The starting design was a nanobody directed at an endonuclease. All the structures and outcomes that follow are computational predictions, not measurements from an assay. Residues are numbered sequentially along each chain, not by an antibody scheme.

Target sequence: MKIVWHSLPDFPDYEINRMGQIRRKSTGRVLKPFDDRRGYLRVSLNGKNVKVHILVAKMFVPNPHGYPIVDHKKGNKHDNRASQLEWCTIAENTRRAHALGLYPPPQEER

Starting nanobody: QVQLQESGGGLVQPGGSLRLSCAASGTGPLSYNVGWYRQAPGKERELVASISYAGNTEYAESVEGRFTISRDNVKNTLYLQMNSLKPEDTAMYYCRDVRRKSWGQGTQVTVSS

Backbone model:
């Protein structure tokens, strides 16, 4: 399958593909993402640090219900392929965090 | 600021076709995620189709295979090709920028023999 590069409308000097790669249009240089200490990968575009998964989802993942959250289907925050991302509600994102054991039990019952 | 204007509706016989257009006015492109919605008299507004900036699509089950959503990011225009129209498709059709909750005036589609 051919990888197609698309210009970012908010950052027209840059292009993005469905695998989550971002490059500078003028040079073809693929940017090296950095981890934001919470596991999300970011790139610097014209001095602004932006989350890679948000850019990928905006470009490649339909959002018919206008959901506010982009989440990783399998929890791998470094896997920003469009196929691994979904738009979801705040409630759905919270339920996934509970299923992963991220919420401690109430202290007054312990 | 983006304002949306629908056009292309009309009266058509069952089995006919129509092509709806939605043009963005003002400065700037259509939003990343846009879609078509419809509302029949006495019913709630429902999703018809949505499209991402790169052209990935999602359709309501009732229109899949008959309707095609598309966008032209150079012209900042959203389209809906409606084929094999049925009386049940009669509704006011709206384009929408899902991020900003922008609604146009709508364009009426009436499918009647």
């Amino acid at each position: 399958m051919k990888i197609v590069w698309h210009s970012l409308p908010d950052f027209p000097d840059y292009e993005i593909n469905r695998m989550g790669q971002i490059r500078r249009k003028s040079t073809g240089r693929v940017l090296k993402p950095f981890d934001d200490r919470r596991g999300y990968l970011r790139v610097s575009l014209n001095g602004k640090n932006v989350k890679v998964h948000i850019l990928v989802a905006k470009m490649f993942v339909p959002n018919p219900h206008g959901y506010p959250i982009v989440d990783h289907k399998k929890g791998n925050k470094h896997d920003n392929r469009a196929s691994q991302l979904e738009w979801c509600t705040i409630a759905e994102n919270t339920r996934r965090a509970h299923a992963l054991g991220l919420y401690p039990p109430p202290q007054e019952e312990r | 600021q983006v304002q949306l204007q629908e056009s292309g509706g009309g009266l058509v016989q069952p089995g006919g076709s129509l092509r709806l257009s939605c043009a963005a006015s003002g400065t700037g492109p259509l939003s990343y995620n846009v879609g078509w919605y419809r509302q029949a008299p006495g019913k709630e507004r429902e999703l018809v189709a949505s499209i991402s900036y790169a052209g990935n699509t999602e359709y309501a089950e009732s229109v899949e295979g008959r309707f095609t959503i598309s966008r032209d990011n150079v012209k900042n225009t959203l389209y809906l090709q409606m084929n094999s129209l049925k009386p049940e498709d009669t509704a006011m059709y709206y384009c929408r920028d899902v991020r900003r909750k922008s609604w146009g005036q709508g364009t009426q589609v009436t499918v009647s023999s």

The nanobody sat mainly on a target helix ending in Lys58, Met59 and Phe60, and on the loop after it. In CDR1, Tyr32 lay against the target's Pro9, Asp10, Lys58 and Met59 and hydrogen-bonded to Asp10, while Asn33 bonded to the backbone of target Lys58 and Asn63.

In CDR2, the Ser52 side chain and the main chain of Tyr53 and Ala54 bonded to the backbone of target Met59, and Asn56 covered target Phe60 and Pro62. The binder's Tyr37, Leu47, Ser50 and Glu58 gathered around target Pro64. From CDR3, Val98 touched target Gly66, and Arg99 lay near the similarly charged Lys58. Each mutant was compared with the reference, meaning the best design so far.

S50Q+E58L was strongly disfavored by the calculation. Binder Ser50 and Glu58 had both rested on target Pro64, with Glu58 also reaching Pro62, and the mutant could not be placed reliably. Glutamine may have been too long for the serine's space, but the two mutations could not be separated.

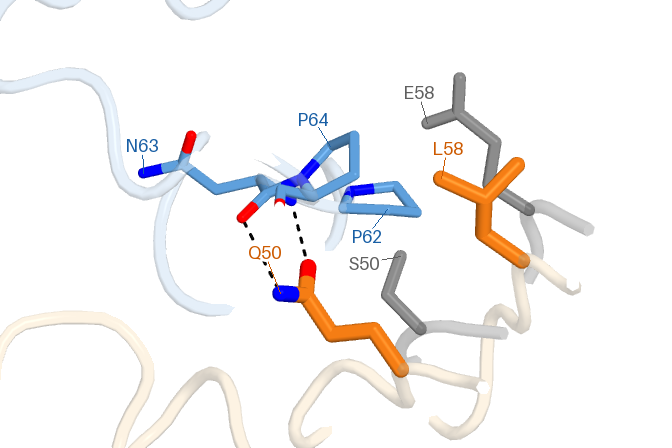
S50Q+E58L near target Pro62, Asn63 and Pro64, with old side chains in gray, new ones in orange and target residues in blue. Dashes in these pictures mark polar contacts in a single prediction; the text follows the consensus of the predictions, so the two can differ.

Y53M+T57E was a much poorer predicted binder, again with no dependable binding mode. The binder's Tyr53 had covered target Pro9 and Met59, whereas its Thr57 only grazed Pro62. Exchanging a flat ring for a flexible chain seemed the likelier cost, though the added charge could also have mattered.

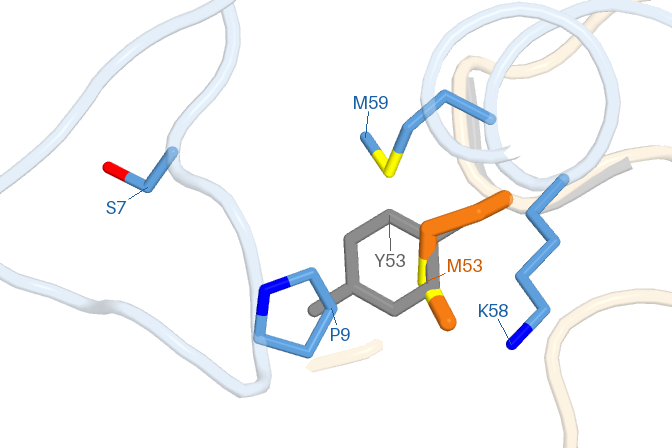
Y53M with target Ser7, Pro9, Lys58 and Met59.

With S50T+A54P, predicted affinity fell sharply and the pose became uncertain. Binder Ala54 had touched target His6 and Phe60 and shared a backbone hydrogen bond with Met59. Proline lacks an amide hydrogen and restricts the main chain, so it may have upset that arrangement. Threonine also added a branch at a position facing target Pro64.

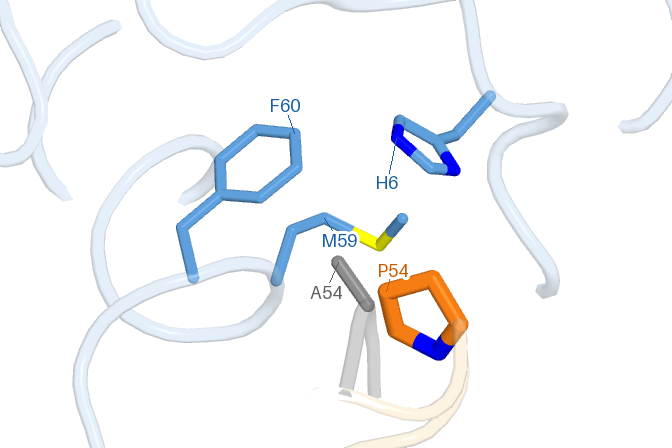
A54P beside target His6, Met59 and Phe60.

Y32W+E58V left predicted binding about the same. The binder's Trp32 kept only target Lys58 among the tyrosine's partners, and its Val58 held Pro62 but not Pro64. Binder Tyr53 lost its backbone bond too, although Arg99 no longer sat near the target's positive Lys58. The contacts did not readily explain why these losses cost so little.

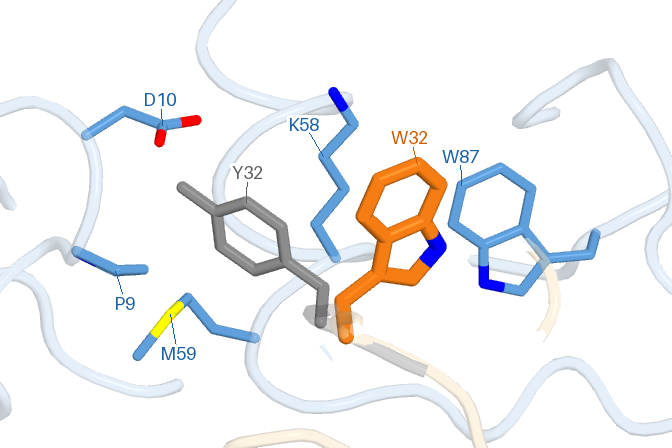
Y32W among target Pro9, Asp10, Lys58, Met59 and Trp87.

N33Q+N56D was predicted to boost binding and became the reference. One methylene longer than asparagine, binder Gln33 kept the bonds to the backbone of target Lys58 and Asn63 and added Ala57 and Val61. An amide suits such exposed main chain because it can both donate and accept hydrogen bonds. Binder Asp56 stayed on target Phe60 and Pro62 while forming a salt bridge with Arg18, and the binder's Arg99 was no longer close to target Lys58. Either mutation, or both, could have supplied the gain.

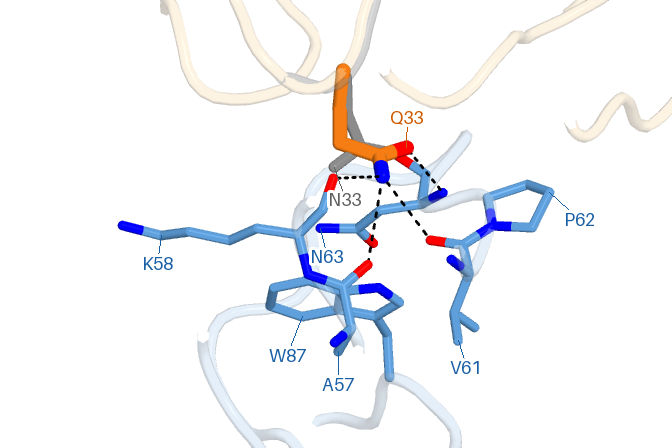
N33Q with target Ala57, Lys58, Val61, Pro62, Asn63 and Trp87.

Y32H was predicted to diminish binding greatly. The smaller, more polar ring touched only target Lys58, giving up Pro9, Asp10 and Met59. Next door, binder Gln33 lost its bonds to target Ala57, Lys58 and Val61, which suggested that the tyrosine also helped hold its neighbor in place.

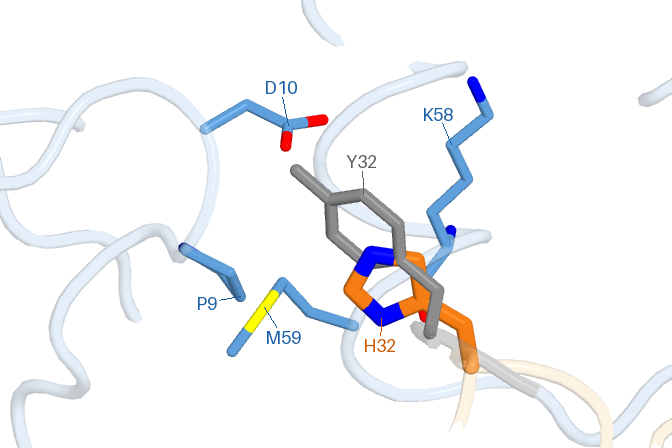
Y32H facing target Pro9, Asp10, Lys58 and Met59.

Y32F+S52T was a poorer predicted binder. The binder's Phe32 preserved the tyrosine's packing but had no hydroxyl to offer target Asp10. Its Thr52 kept the bond to target Met59 and extended to Val61 and Pro62, while Tyr53 lost its backbone bond. The missing hydroxyl was a plausible cause, though this pair alone could not establish it.

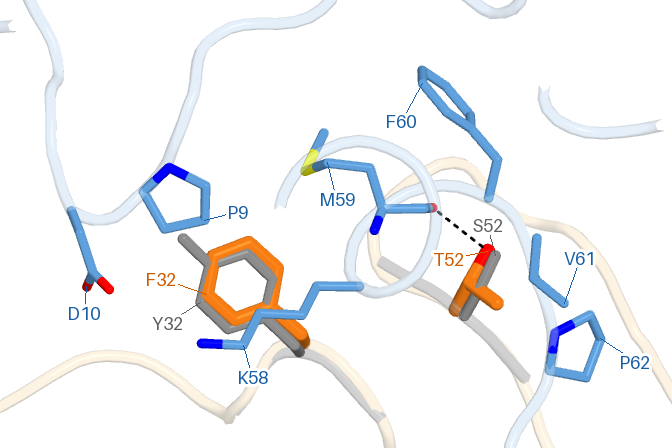
Y32F+S52T against target Pro9, Asp10 and Lys58 through Pro62.

Y53W made no appreciable difference to predicted affinity, and the reference stayed. Like tyrosine, the tryptophan lay on target Pro9 and Met59, but the backbone bond to Met59 was gone. This patch apparently accepted a larger aromatic ring without rewarding it.

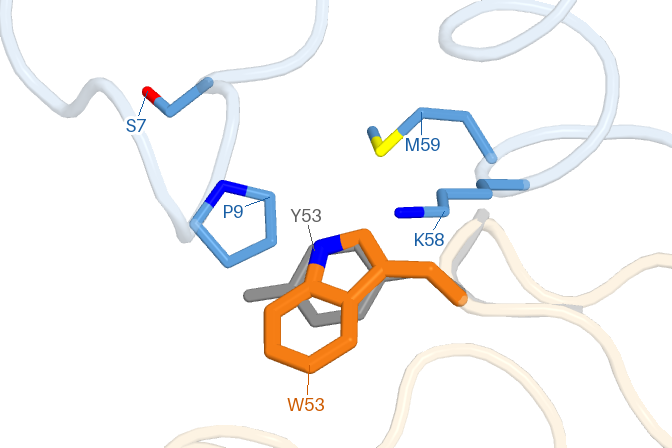
Y53W near target Ser7, Pro9, Lys58 and Met59.

The calculation heavily disfavored Y32L+A54D and found no trustworthy pose for it. Leucine removed both the ring and the hydroxyl from binder position 32. Aspartate put a charge where alanine had met target His6 and Phe60, and burying it there would probably be costly.

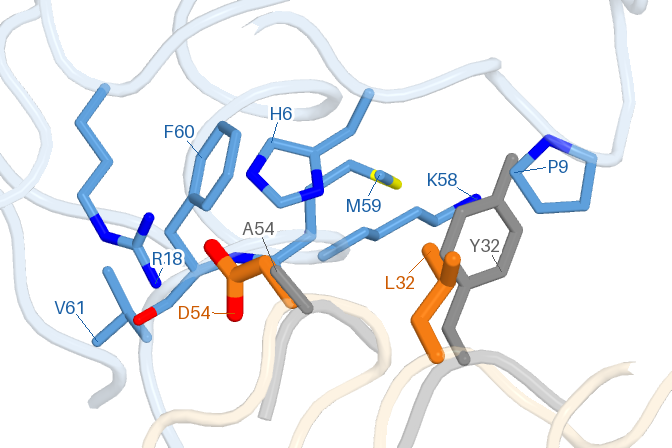
Y32L+A54D laid onto the earlier design's pose, with target His6, Pro9, Arg18 and Lys58 through Val61.

Y32W, now on its own, lowered predicted affinity. Binder Trp32 retained all the tyrosine's partners, still bonded to target Asp10 and even reached Leu8, so the contacts did not account for the decline. The earlier neutral result with tryptophan had come with E58V and on a different reference, a reminder that a mutation's effect can depend on its context.

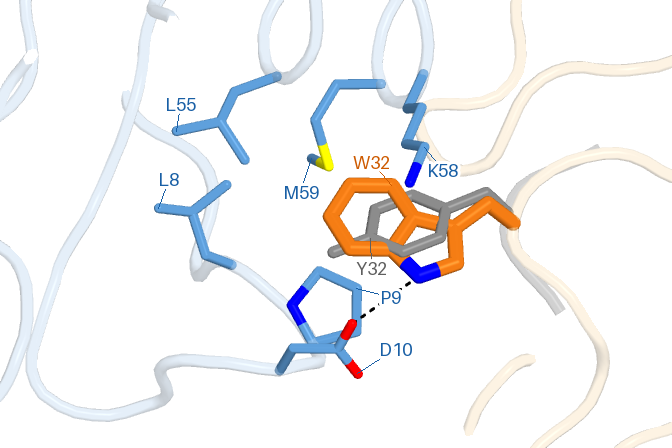
Y32W with target Leu8, Pro9, Asp10, Leu55, Lys58 and Met59.

Y32R+A54M was predicted to diminish binding severely, leaving no credible placement. Arginine might have paired with target Asp10, but it also brought positive charge toward Lys58 in place of an aromatic ring. Methionine may have crowded the alanine's spot by target His6 and Phe60.

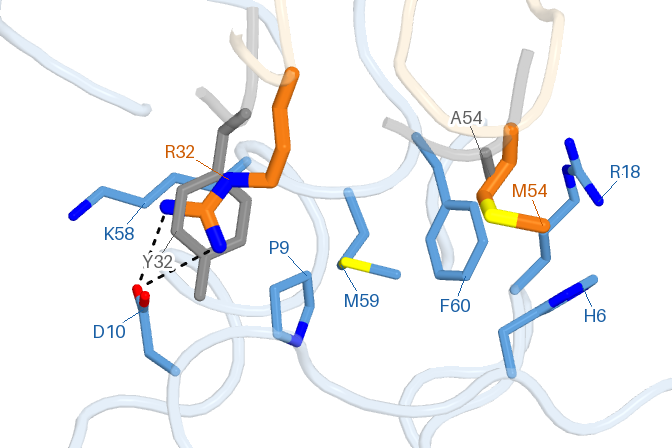
Y32R+A54M near target His6, Pro9, Asp10, Arg18 and Lys58 through Phe60.

Predicted affinity fell steeply for S50E+E58I. Binder Glu50 spread over target Pro62 to Pro64 and bonded to the backbone of Asn63, and binder Ile58 kept both proline contacts. However, the binder's Val98 left target Asn63 and Gly66. Burying a carboxylate against this loop may have cost more than the new contacts returned.

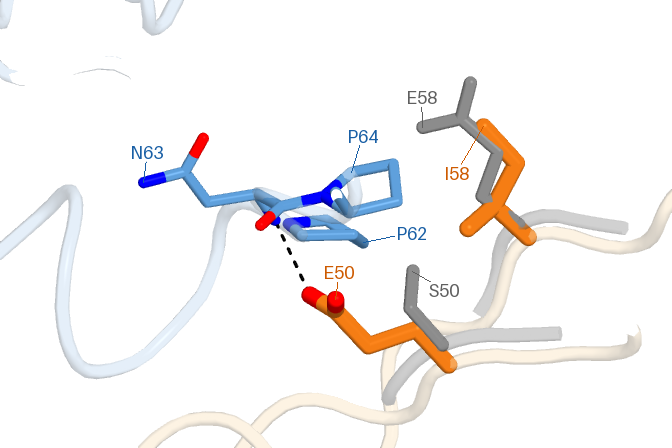
S50E+E58I beside target Pro62, Asn63 and Pro64.

Q33L was disfavored by the calculation. Leucine's side chain could not replace the glutamine's hydrogen bonds to the target backbone, and it made no lasting contact. Binder Tyr32 also came away from target Pro9 and Asp10. As with Y32H, changing one of these CDR1 neighbors disturbed the other, suggesting that they worked as a unit.

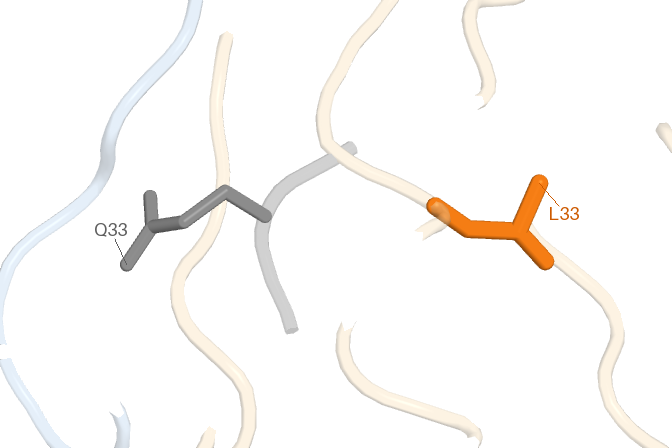
Q33L, with the old binder laid onto the new pose and no target residue close enough to draw.

S52F+T57L was a far poorer predicted binder, and its position on the target was unresolved. Phenylalanine removed the hydroxyl with which binder Ser52 had bonded to target Met59, and probably needed more room than was available. The leucine replaced a marginal contact with target Pro62, though its share was unknown.

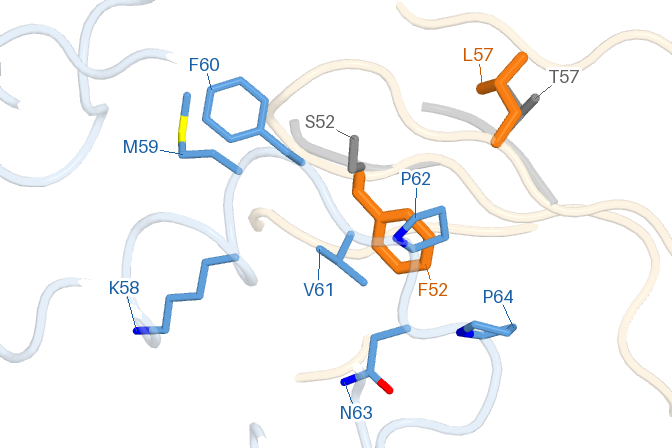
S52F+T57L laid onto the earlier design's pose, along target Lys58 through Pro64.

S52T alone was favored by the calculation and became the new reference. Threonine kept the hydroxyl bond to the backbone of target Met59 and, with its extra methyl, leaned on Met59 and Pro62 instead of Phe60. Binder Leu30 gained contact with target Pro9, and Ala54 with Met59, although Tyr53 and Ala54 lost their backbone bonds. A snugger fit may have outweighed those losses. The result also pointed to Y32F as the liability in Y32F+S52T.

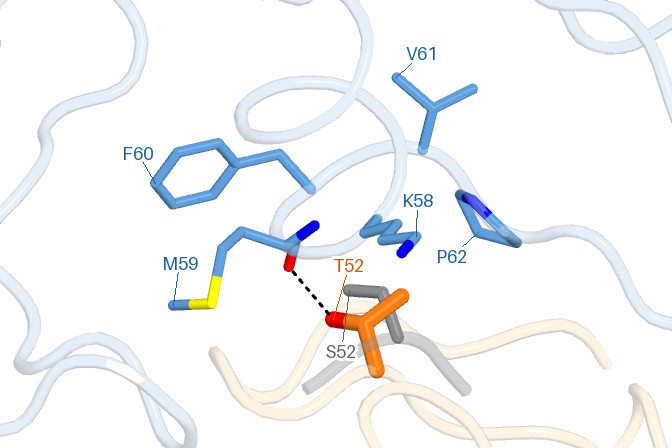
S52T against target Lys58 through Pro62.

Y32S+T52S caused a large fall in predicted affinity. The return to serine at binder position 52 undid the previous favorable mutation, though the backbone bonds of Tyr53 and Ala54 reappeared. Binder Ser32 bonded to the backbone of target Lys58 yet supplied none of the ring's packing, and binder Leu30 left target Pro9. A hydroxyl without the ring appeared insufficient.

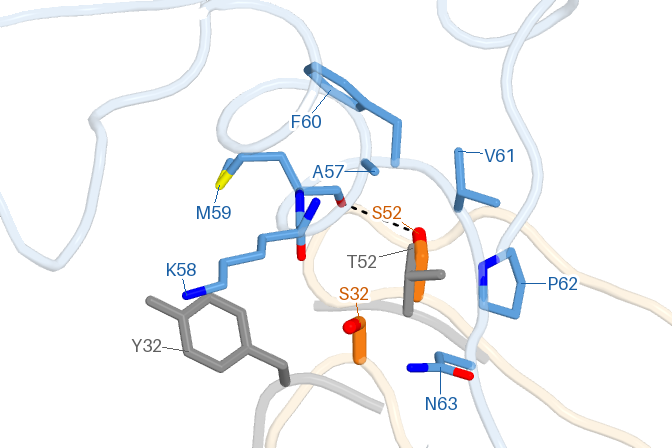
Y32S+T52S with target Ala57 through Asn63, the old binder laid onto the new pose.

L30M+R99D was a better predicted binder and was carried forward. Binder Leu30 had touched target Pro9 and Arg99 had brushed Glu109, but neither replacement held a persistent contact. The only addition was binder Thr52 meeting target Val61, so direct contacts explained little. A negative charge might have suited the broader surroundings of target Lys58, but neither mutation was tried alone.

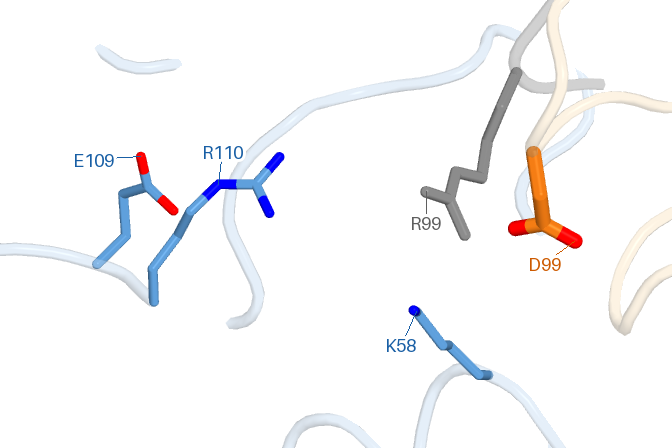
R99D with target Lys58, Glu109 and Arg110.

That mutant was the best design overall. It carried L30M+N33Q+S52T+N56D+R99D, had a confidently modelled interface, and was a far better predicted binder than the start.

Final nanobody: QVQLQESGGGLVQPGGSLRLSCAASGTGPMSYQVGWYRQAPGKERELVASITYAGDTEYAESVEGRFTISRDNVKNTLYLQMNSLKPEDTAMYYCRDVDRKSWGQGTQVTVSS

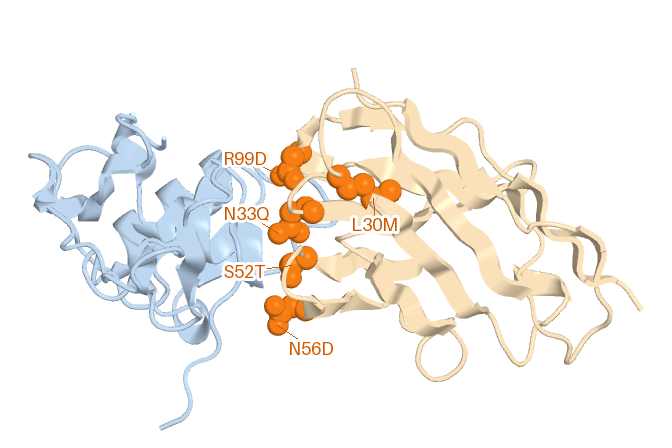
The whole final complex, with the target in pale blue, the binder in pale orange and side chains that differ from the start as orange spheres.

For this target, the predictions favored a binder that combined hydrogen bonds to the exposed backbone from Ala57 to Pro64 with close packing on the neighboring side chains. Binder position 32 did best with tyrosine, whose ring lay on target Pro9, Lys58 and Met59 while its hydroxyl reached Asp10. Position 33 suited glutamine, an amide long enough to span several backbone groups. Position 52 called for a small hydroxyl-bearing residue against target Met59, preferably threonine, and position 53 accepted tyrosine or tryptophan. Aspartate at 56, opposite target Arg18, and methionine at 30 with aspartate at 99 were favored only as parts of pairs.

The predictions argued against replacing binder Tyr32 or making position 33 hydrophobic. They also disfavored every mutant that enlarged Ser50 or Ala54 or put a ring at 52, though each of those carried a second mutation. The safest course they suggested was to keep these positions small and to preserve the binder's Tyr37, Leu47 and Glu58 around target Pro64.